# Design review: a minibinder for a Cronobacter sakazakii zinc-ribbon protein

The binder covers a mixed surface on the zinc-ribbon domain-containing protein of Cronobacter sakazakii: hydrophobic side chains from strands and loops, bordered by an acidic helical stretch. The 80-residue minibinder lays its first two helices across this patch. All structures and binding changes here are computed predictions, not measurements.

Target sequence: MRIMKCYLANTGSGHFITSDEAATGELGSLTCPSCGCVLYVQPGSADEKPWFWHDQSTVPVSTLMGCVHSDP

Starting binder: EDRDEFVIEIFKKIRDLAKEQNVSREKLSKVIMIIMKLIKRMENGEASEEVVEKAMRELGEVVNDGKFRDVIKKIVKKFS

Each mutant is compared with the parent sequence, the best design at that point. Residues belong to the binder unless marked as the target's.

## Arginine in place of Glu5, glutamate in place of Met33

Glu5, on helix 1, rests against target Lys49, and Met33, on helix 2, against target Ser34. When these swaps enter the parent sequence, predicted binding declines sharply. Arg5 only grazes the lysine, Glu33 shifts to target Val68, and Met36 loses target Leu8 and Pro33. A charge may disturb this largely nonpolar patch, though neither swap is isolated.

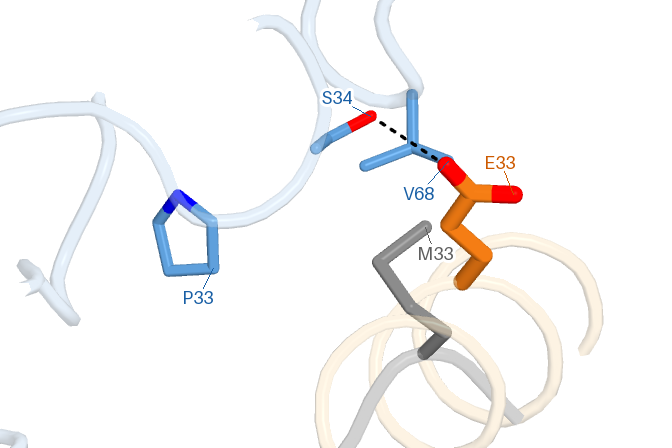
Glutamate in place of Met33 near target Pro33, Ser34 and Val68, with the old side chain gray, the new orange and target residues blue. Throughout, dashed lines are the polar contacts of just the one model drawn; the description keeps to bonds found in a majority of the models.

## Tyrosine in place of Phe11, alanine in place of Lys40

Phe11, on helix 1, contacts target Leu8; Lys40, on helix 2, skims target Met4, Val68 and His69. Next to the parent sequence, this mutant is predicted to bind better, and both swaps carry forward. Tyr11 spans target Tyr7 and Leu8, while Ala40 settles against target Val68. Broader aromatic contact, a snugger small residue or both could explain the gain.

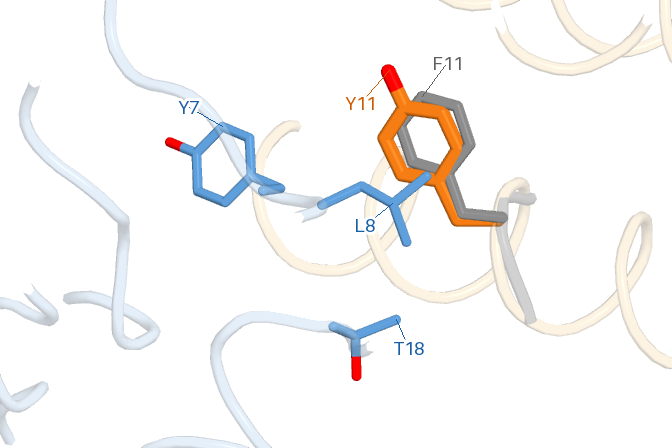
Tyrosine in place of Phe11, near target Tyr7 and Leu8.

## Leucine in place of Val7, isoleucine in place of Leu28

Val7, on helix 1, meets target Tyr7; Leu28, on helix 2, meets target Phe16. The computed verdict is detrimental. Both replacements keep their partners, but Arg15 no longer lies against target Phe16, and Lys37 leaves target Val68. Shape seems to matter beyond hydrophobicity alone.

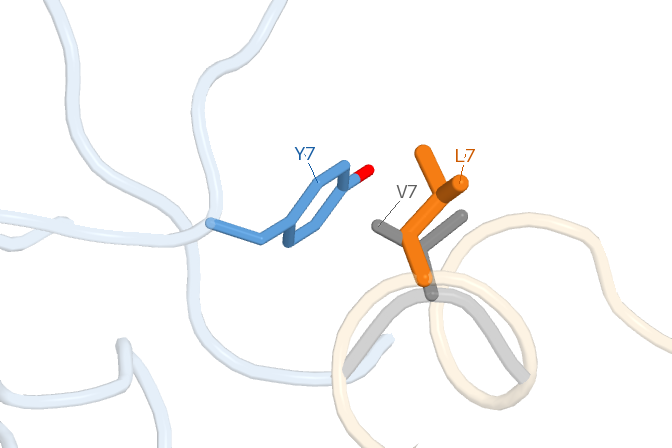
Leucine in place of Val7, beside target Tyr7.

## Phenylalanine in place of Tyr11, tyrosine in place of Met36

Tyr11 covers target Tyr7 and Leu8, and Met36, on helix 2, nestles among target Leu8, Pro33, Val68 and His69. Carrying these swaps, the binder is greatly impaired in predicted binding. Phe11 loses target Tyr7. Tyr36 hydrogen-bonds to the target's His69 and Leu8 backbone but gives up the proline. A rigid ring may fit less well than flexible methionine, although the reversion could also contribute.

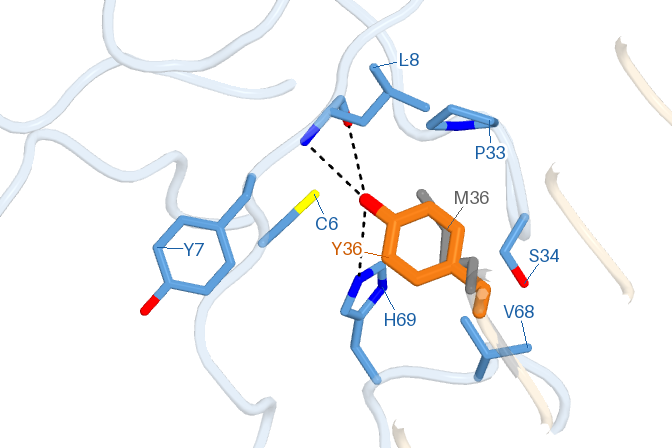
Tyrosine in place of Met36, among target Leu8, Pro33, Val68 and His69.

## Tryptophan in place of Glu5, asparagine in place of Met33

Glu5 touches target Lys49, and Met33 target Ser34. The pair is predicted to reduce affinity. Trp5 keeps the lysine contact, while Asn33 hydrogen-bonds to the backbone of target Pro33. That bond may not repay the loss of methionine's nonpolar contact.

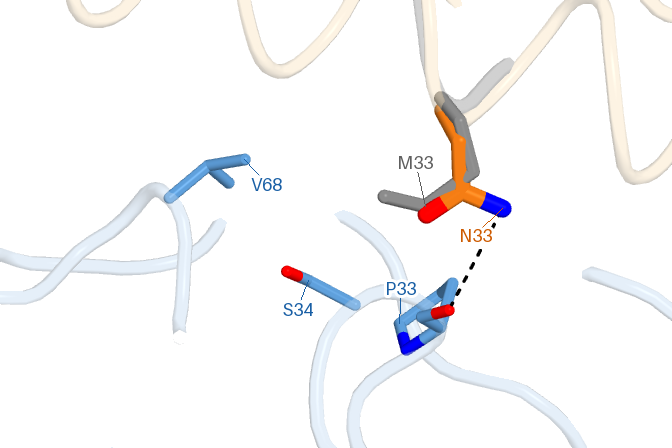
Asparagine in place of Met33, near target Pro33 and Ser34.

## Valine in place of Ile8, glutamine in place of Arg15

On helix 1, Ile8 contacts target Tyr7, Thr18 and Lys49. Arg15 lies against target Phe16, hydrogen-bonds to its backbone and forms a salt bridge with target Glu21. With both swaps introduced, modelled binding declines. Val8 loses the lysine, and Gln15 makes only glancing contacts, probably reflecting shorter reach and lost charge.

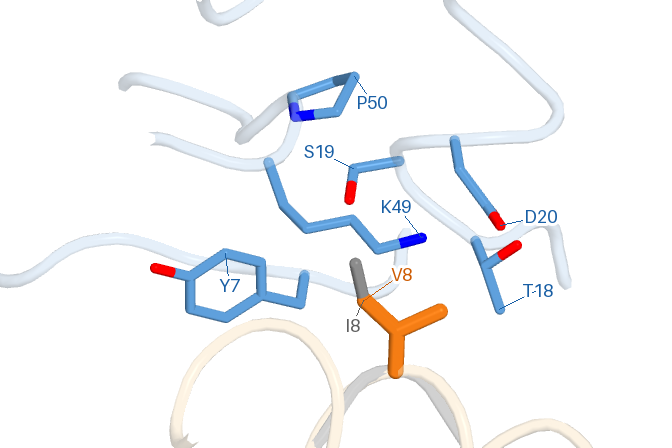
Valine in place of Ile8, near target Tyr7, Thr18 and Lys49.

## Aspartate in place of Lys12, lysine in place of Arg25

Lys12, on helix 1, touches target Thr18 and Glu21 and pairs with target Asp20. Arg25, on helix 2, hydrogen-bonds to the backbone of target Ser13. This mutant is predicted to bind far worse than the parent sequence. It cannot be placed reliably on the target, so its contacts are unknown. Repulsion between Asp12 and the acidic helix is plausible.

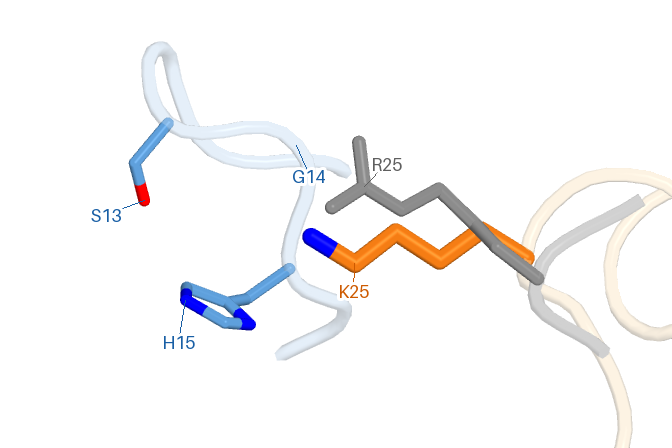
Lysine in place of Arg25, with target Ser13, Gly14 and His15.

## Glutamate in place of Ile32, arginine in place of Asn44

On helix 2, Ile32 sits against target Leu8 and Phe16, while Asn44 brushes target Met4 and Pro72. The predicted effect is detrimental. Arg44 gains target Met4 and a hydrogen bond to the backbone of target Val68, but Glu32 loses the leucine. The cost of a carboxylate on hydrophobic surface may outweigh those gains.

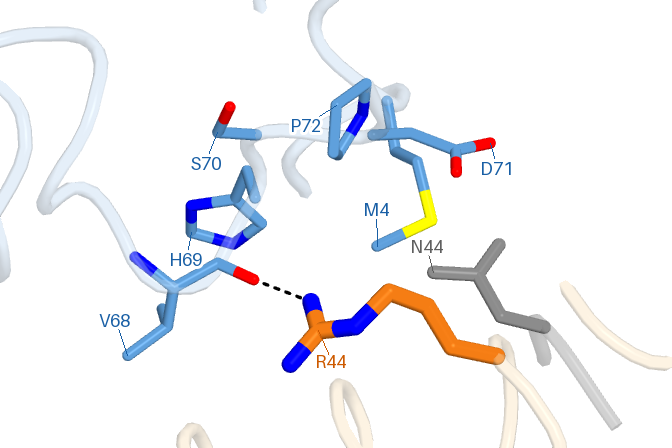
Arginine in place of Asn44, near target Met4 and Val68.

## Arginine in place of both Glu5 and Lys37

Glu5 leans on target Lys49, and Lys37, on helix 2, on target Val68. Carrying both arginines, the binder is essentially unchanged in predicted binding. Both contacts persist. This tolerance of Arg5 points toward Glu33 as the likelier problem in the first mutant.

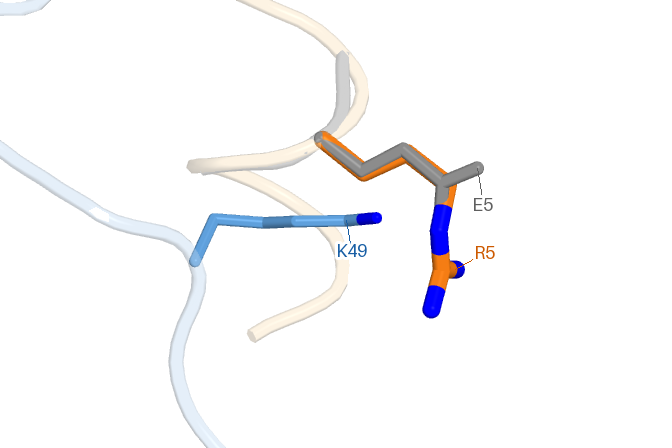
Arginine in place of Glu5, beside target Lys49.

## Methionine in place of both Ser29 and Ile32

Ser29, on helix 2, hardly reaches target Phe16; Ile32 contacts that ring and target Leu8. These swaps are predicted to roughly preserve affinity and are not retained. Met29 engages the ring and Met32 keeps both partners, but Met36 loses target His69. The gain and loss may cancel.

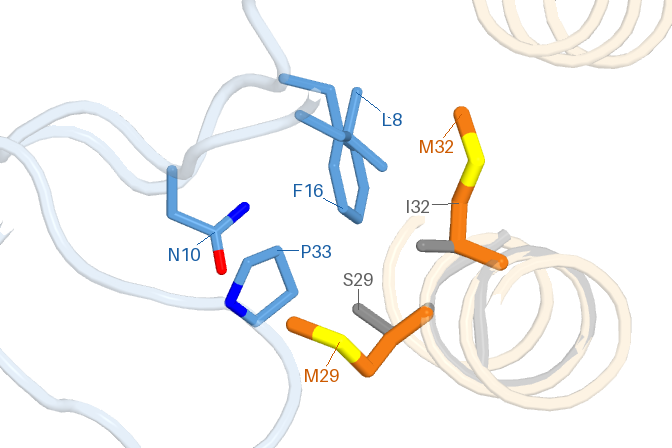
Methionine in place of Ser29 and Ile32, near target Leu8 and Phe16.

## Serine in place of Glu1, arginine in place of Asn44

Glu1, in the N-terminal loop, has no lasting contact, and Asn44 only skims target Met4 and Pro72. When these swaps enter the parent sequence, predicted binding improves, and both carry forward. Ser1 forms a backbone-to-backbone hydrogen bond with target Asp47. Arg44 rests on target Met4 and bonds to the backbones of target Val68 and Ser70, a task suited to its long, donor-rich side chain. Either swap could supply the benefit.

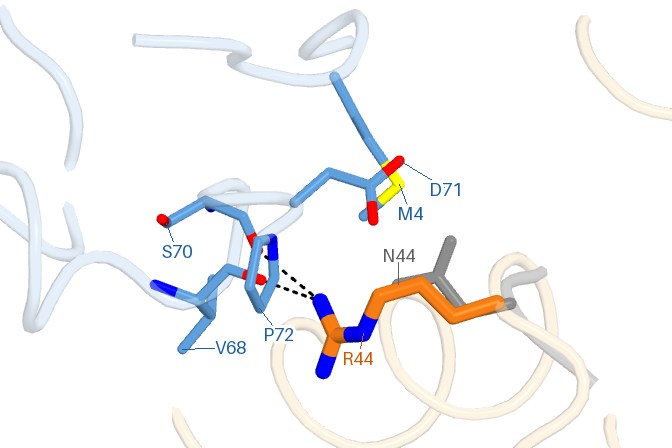
Arginine in place of Asn44, near target Met4, Val68 and Ser70.

## Phenylalanine in place of Arg25, serine in place of Asp65

Arg25 now lies against target Gly14, while loop residue Asp65 has no stable target partner. The mutant is predicted to bind about as well as the parent sequence, which stays. Phe25 adds target Phe16, apparently to little effect, and Ser65 remains unengaged.

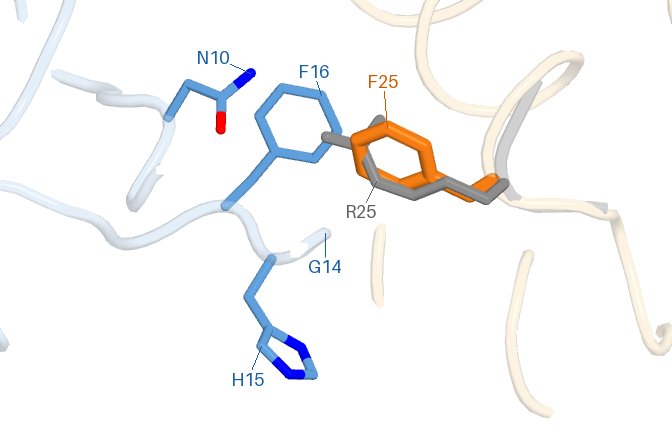
Phenylalanine in place of Arg25, near target Gly14 and Phe16.

## Phenylalanine in place of Arg25, glutamine in place of Glu43

Arg25 touches target Gly14, and Glu43, on helix 2, grazes target Met4. The computed verdict is inconsequential. Phe25 again adds target Phe16, and Gln43 merely brushes target Met4 and Tyr7. Both positions appear peripheral.

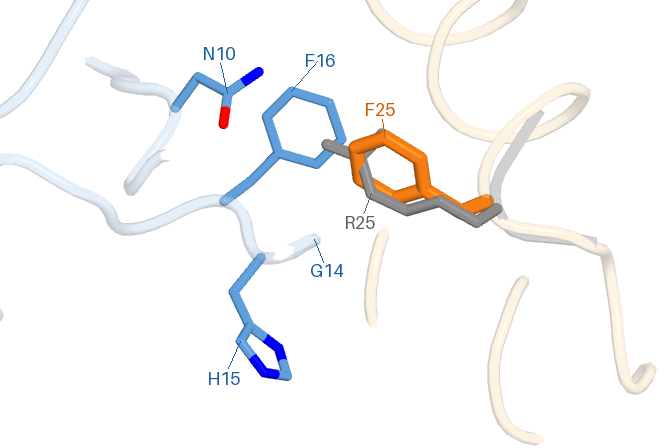
Phenylalanine in place of Arg25, with target Asn10, Gly14, His15 and Phe16.

## Glutamate in place of Tyr11, tyrosine in place of Arg15

Tyr11 covers target Tyr7 and Leu8; Arg15 holds target Phe16 and Glu21. With these swaps, the binder is severely impaired in modelled binding. It docks differently, with Glu11 at target Val68 and His69 and Tyr15 at target Met4 and Val68. Losing both sets of original contacts probably unseats helix 1.

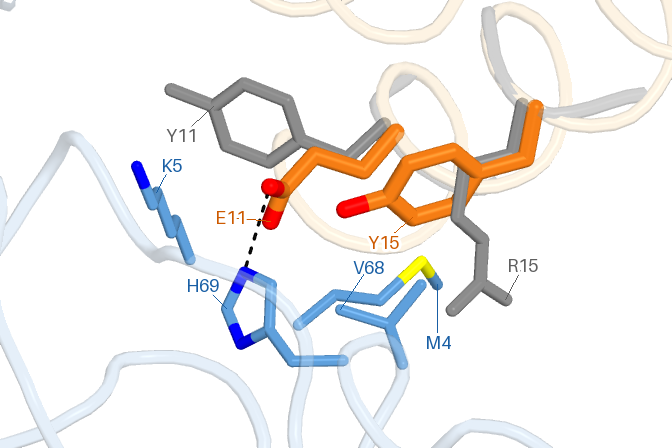
Glutamate in place of Tyr11 and tyrosine in place of Arg15 near target Met4, Val68 and His69, with the old binder overlaid on the new pose.

## Valine in place of Tyr11, histidine in place of Arg44

Tyr11 contacts target Tyr7 and Leu8, and Arg44 reaches target Met4, Val68 and Ser70. The pair is predicted to reduce affinity greatly. Val11 retains only the leucine, and His44 trades arginine's contacts for target Pro72. Both replacements may be too short for the original interactions.

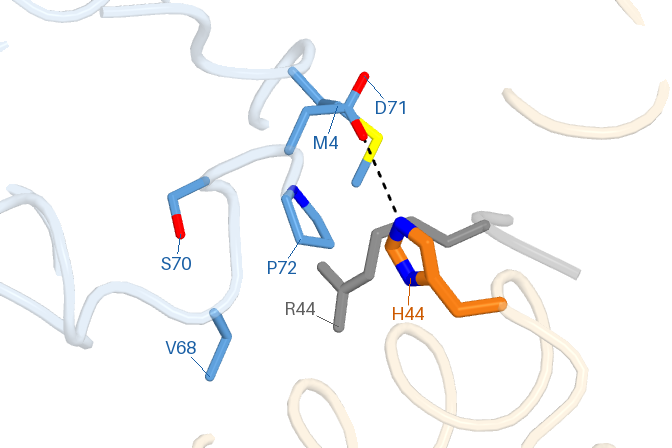
Histidine in place of Arg44, near target Met4, Val68 and Pro72.

## Glutamine in place of Asp4, serine in place of Arg15

Asp4, on helix 1, touches target Tyr7 and Lys49, bonding to the latter's backbone; Arg15 engages target Phe16 and Glu21. Once both are swapped, predicted binding falls steeply. The binder repositions, leaving Gln4 at target Pro33 and Ser15 without a steady partner. This fits an anchoring role for Arg15, though Asp4 may matter too.

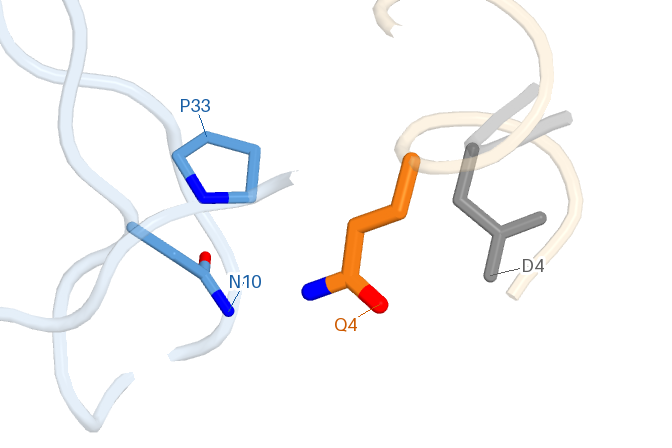
Glutamine in place of Asp4 near target Asn10 and Pro33, with the old binder overlaid on the new pose.

## Proline in place of Ile8, serine in place of Ile32

Ile8 meets target Tyr7, Thr18 and Lys49; Ile32 meets target Leu8 and Phe16. Next to the parent sequence, this mutant is expected to bind worse. Pro8 keeps only the tyrosine and Ser32 only the phenylalanine. Reduced hydrophobic bulk is a likely cause, and proline may also distort helix 1.

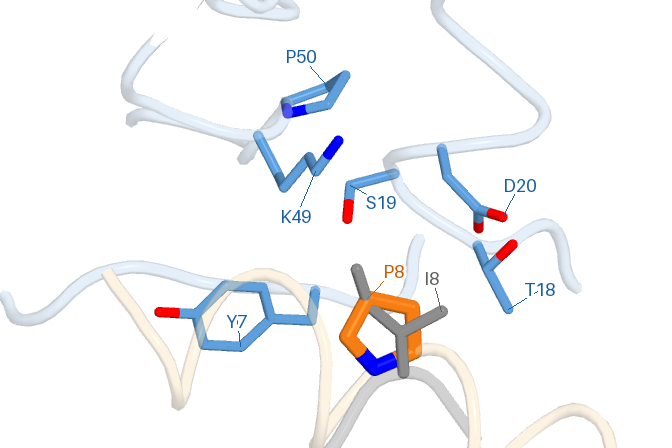
Proline in place of Ile8, near target Tyr7, Thr18 and Lys49.

## Glutamine in place of Lys12, tryptophan in place of Leu28

Lys12 forms a salt bridge with target Asp20, and Leu28 adjoins target Phe16. The predicted verdict is unfavorable. Gln12 hydrogen-bonds to target Thr18 and Asp20. Trp28 stays against the phenylalanine, but Arg15 no longer rests on it. Neutral bonds may substitute poorly for the charge pair, or tryptophan may crowd the site.

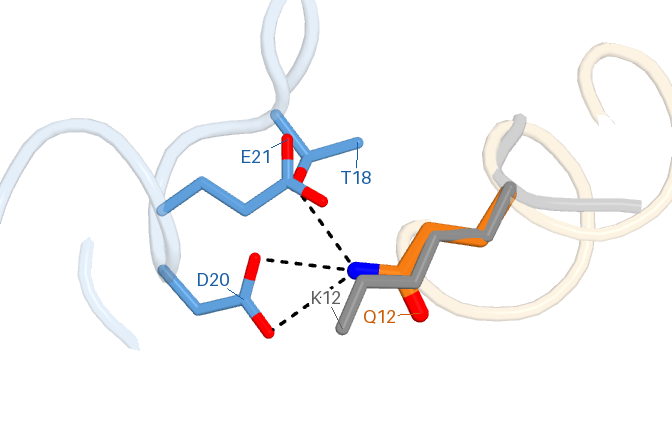
Glutamine in place of Lys12, near target Thr18, Asp20 and Glu21.

## Glutamate in place of Tyr11, tyrosine in place of Lys37

Tyr11 lies across target Tyr7 and Leu8, and Lys37 against target Val68. Carrying these swaps, the binder is impaired in predicted binding. In an altered pose, Glu11 has no stable contact, while Tyr37 meets target Leu8, Phe16, Pro33 and Ser34. Both Glu11 mutants dock differently, suggesting that an acid suits the original site poorly.

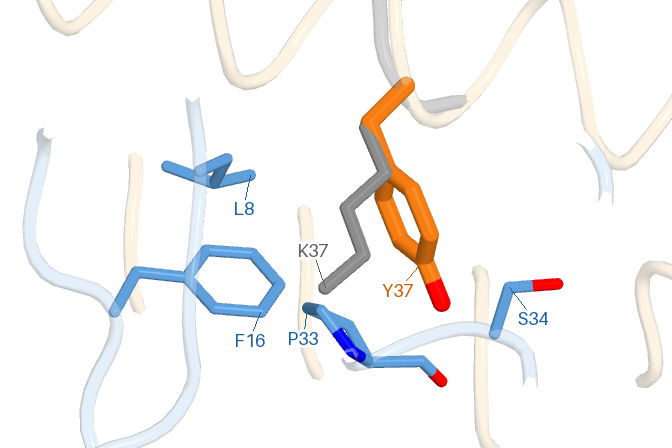
Tyrosine in place of Lys37 near target Leu8, Phe16, Pro33 and Ser34, with the old binder overlaid on the new pose.

## The resulting design and the target's preferences

The best design has serine in place of Glu1, tyrosine in place of Phe11, alanine in place of Lys40 and arginine in place of Asn44. It is predicted to bind better than the starting binder, with a confidently modelled interface.

Final binder: SDRDEFVIEIYKKIRDLAKEQNVSREKLSKVIMIIMKLIARMERGEASEEVVEKAMRELGEVVNDGKFRDVIKKIVKKFS

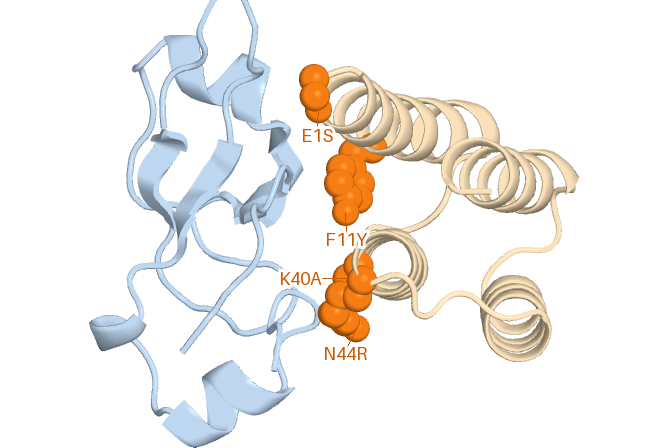
The final complex, with the target pale blue, the binder pale orange and side chains that differ from the start as orange spheres.

Because swaps come in pairs, preferences at single positions remain inferences. On helix 1, the predictions favor a bulky aliphatic Ile8 and an aromatic Tyr11 around target Tyr7 and Leu8, with positively charged Lys12 and Arg15 facing target Asp20 and Glu21. On helix 2, they favor hydrophobic side chains: Leu28 and isoleucine or methionine at 32 against target Phe16, and flexible methionines at 33 and 36 around target Pro33. Small Ala40 and long Arg44 suit the target's Val68 loop.

Binder positions 5, 25, 29, 37, 43 and 65 each accept some change without predicted gain. The predictions disfavor acids at 11, 12, 32 and 33, shorter side chains at 8 and 15, and large rings at 28 and 36. They generally favor keeping hydrophobic fit and salt bridges over trading them for new hydrogen bonds.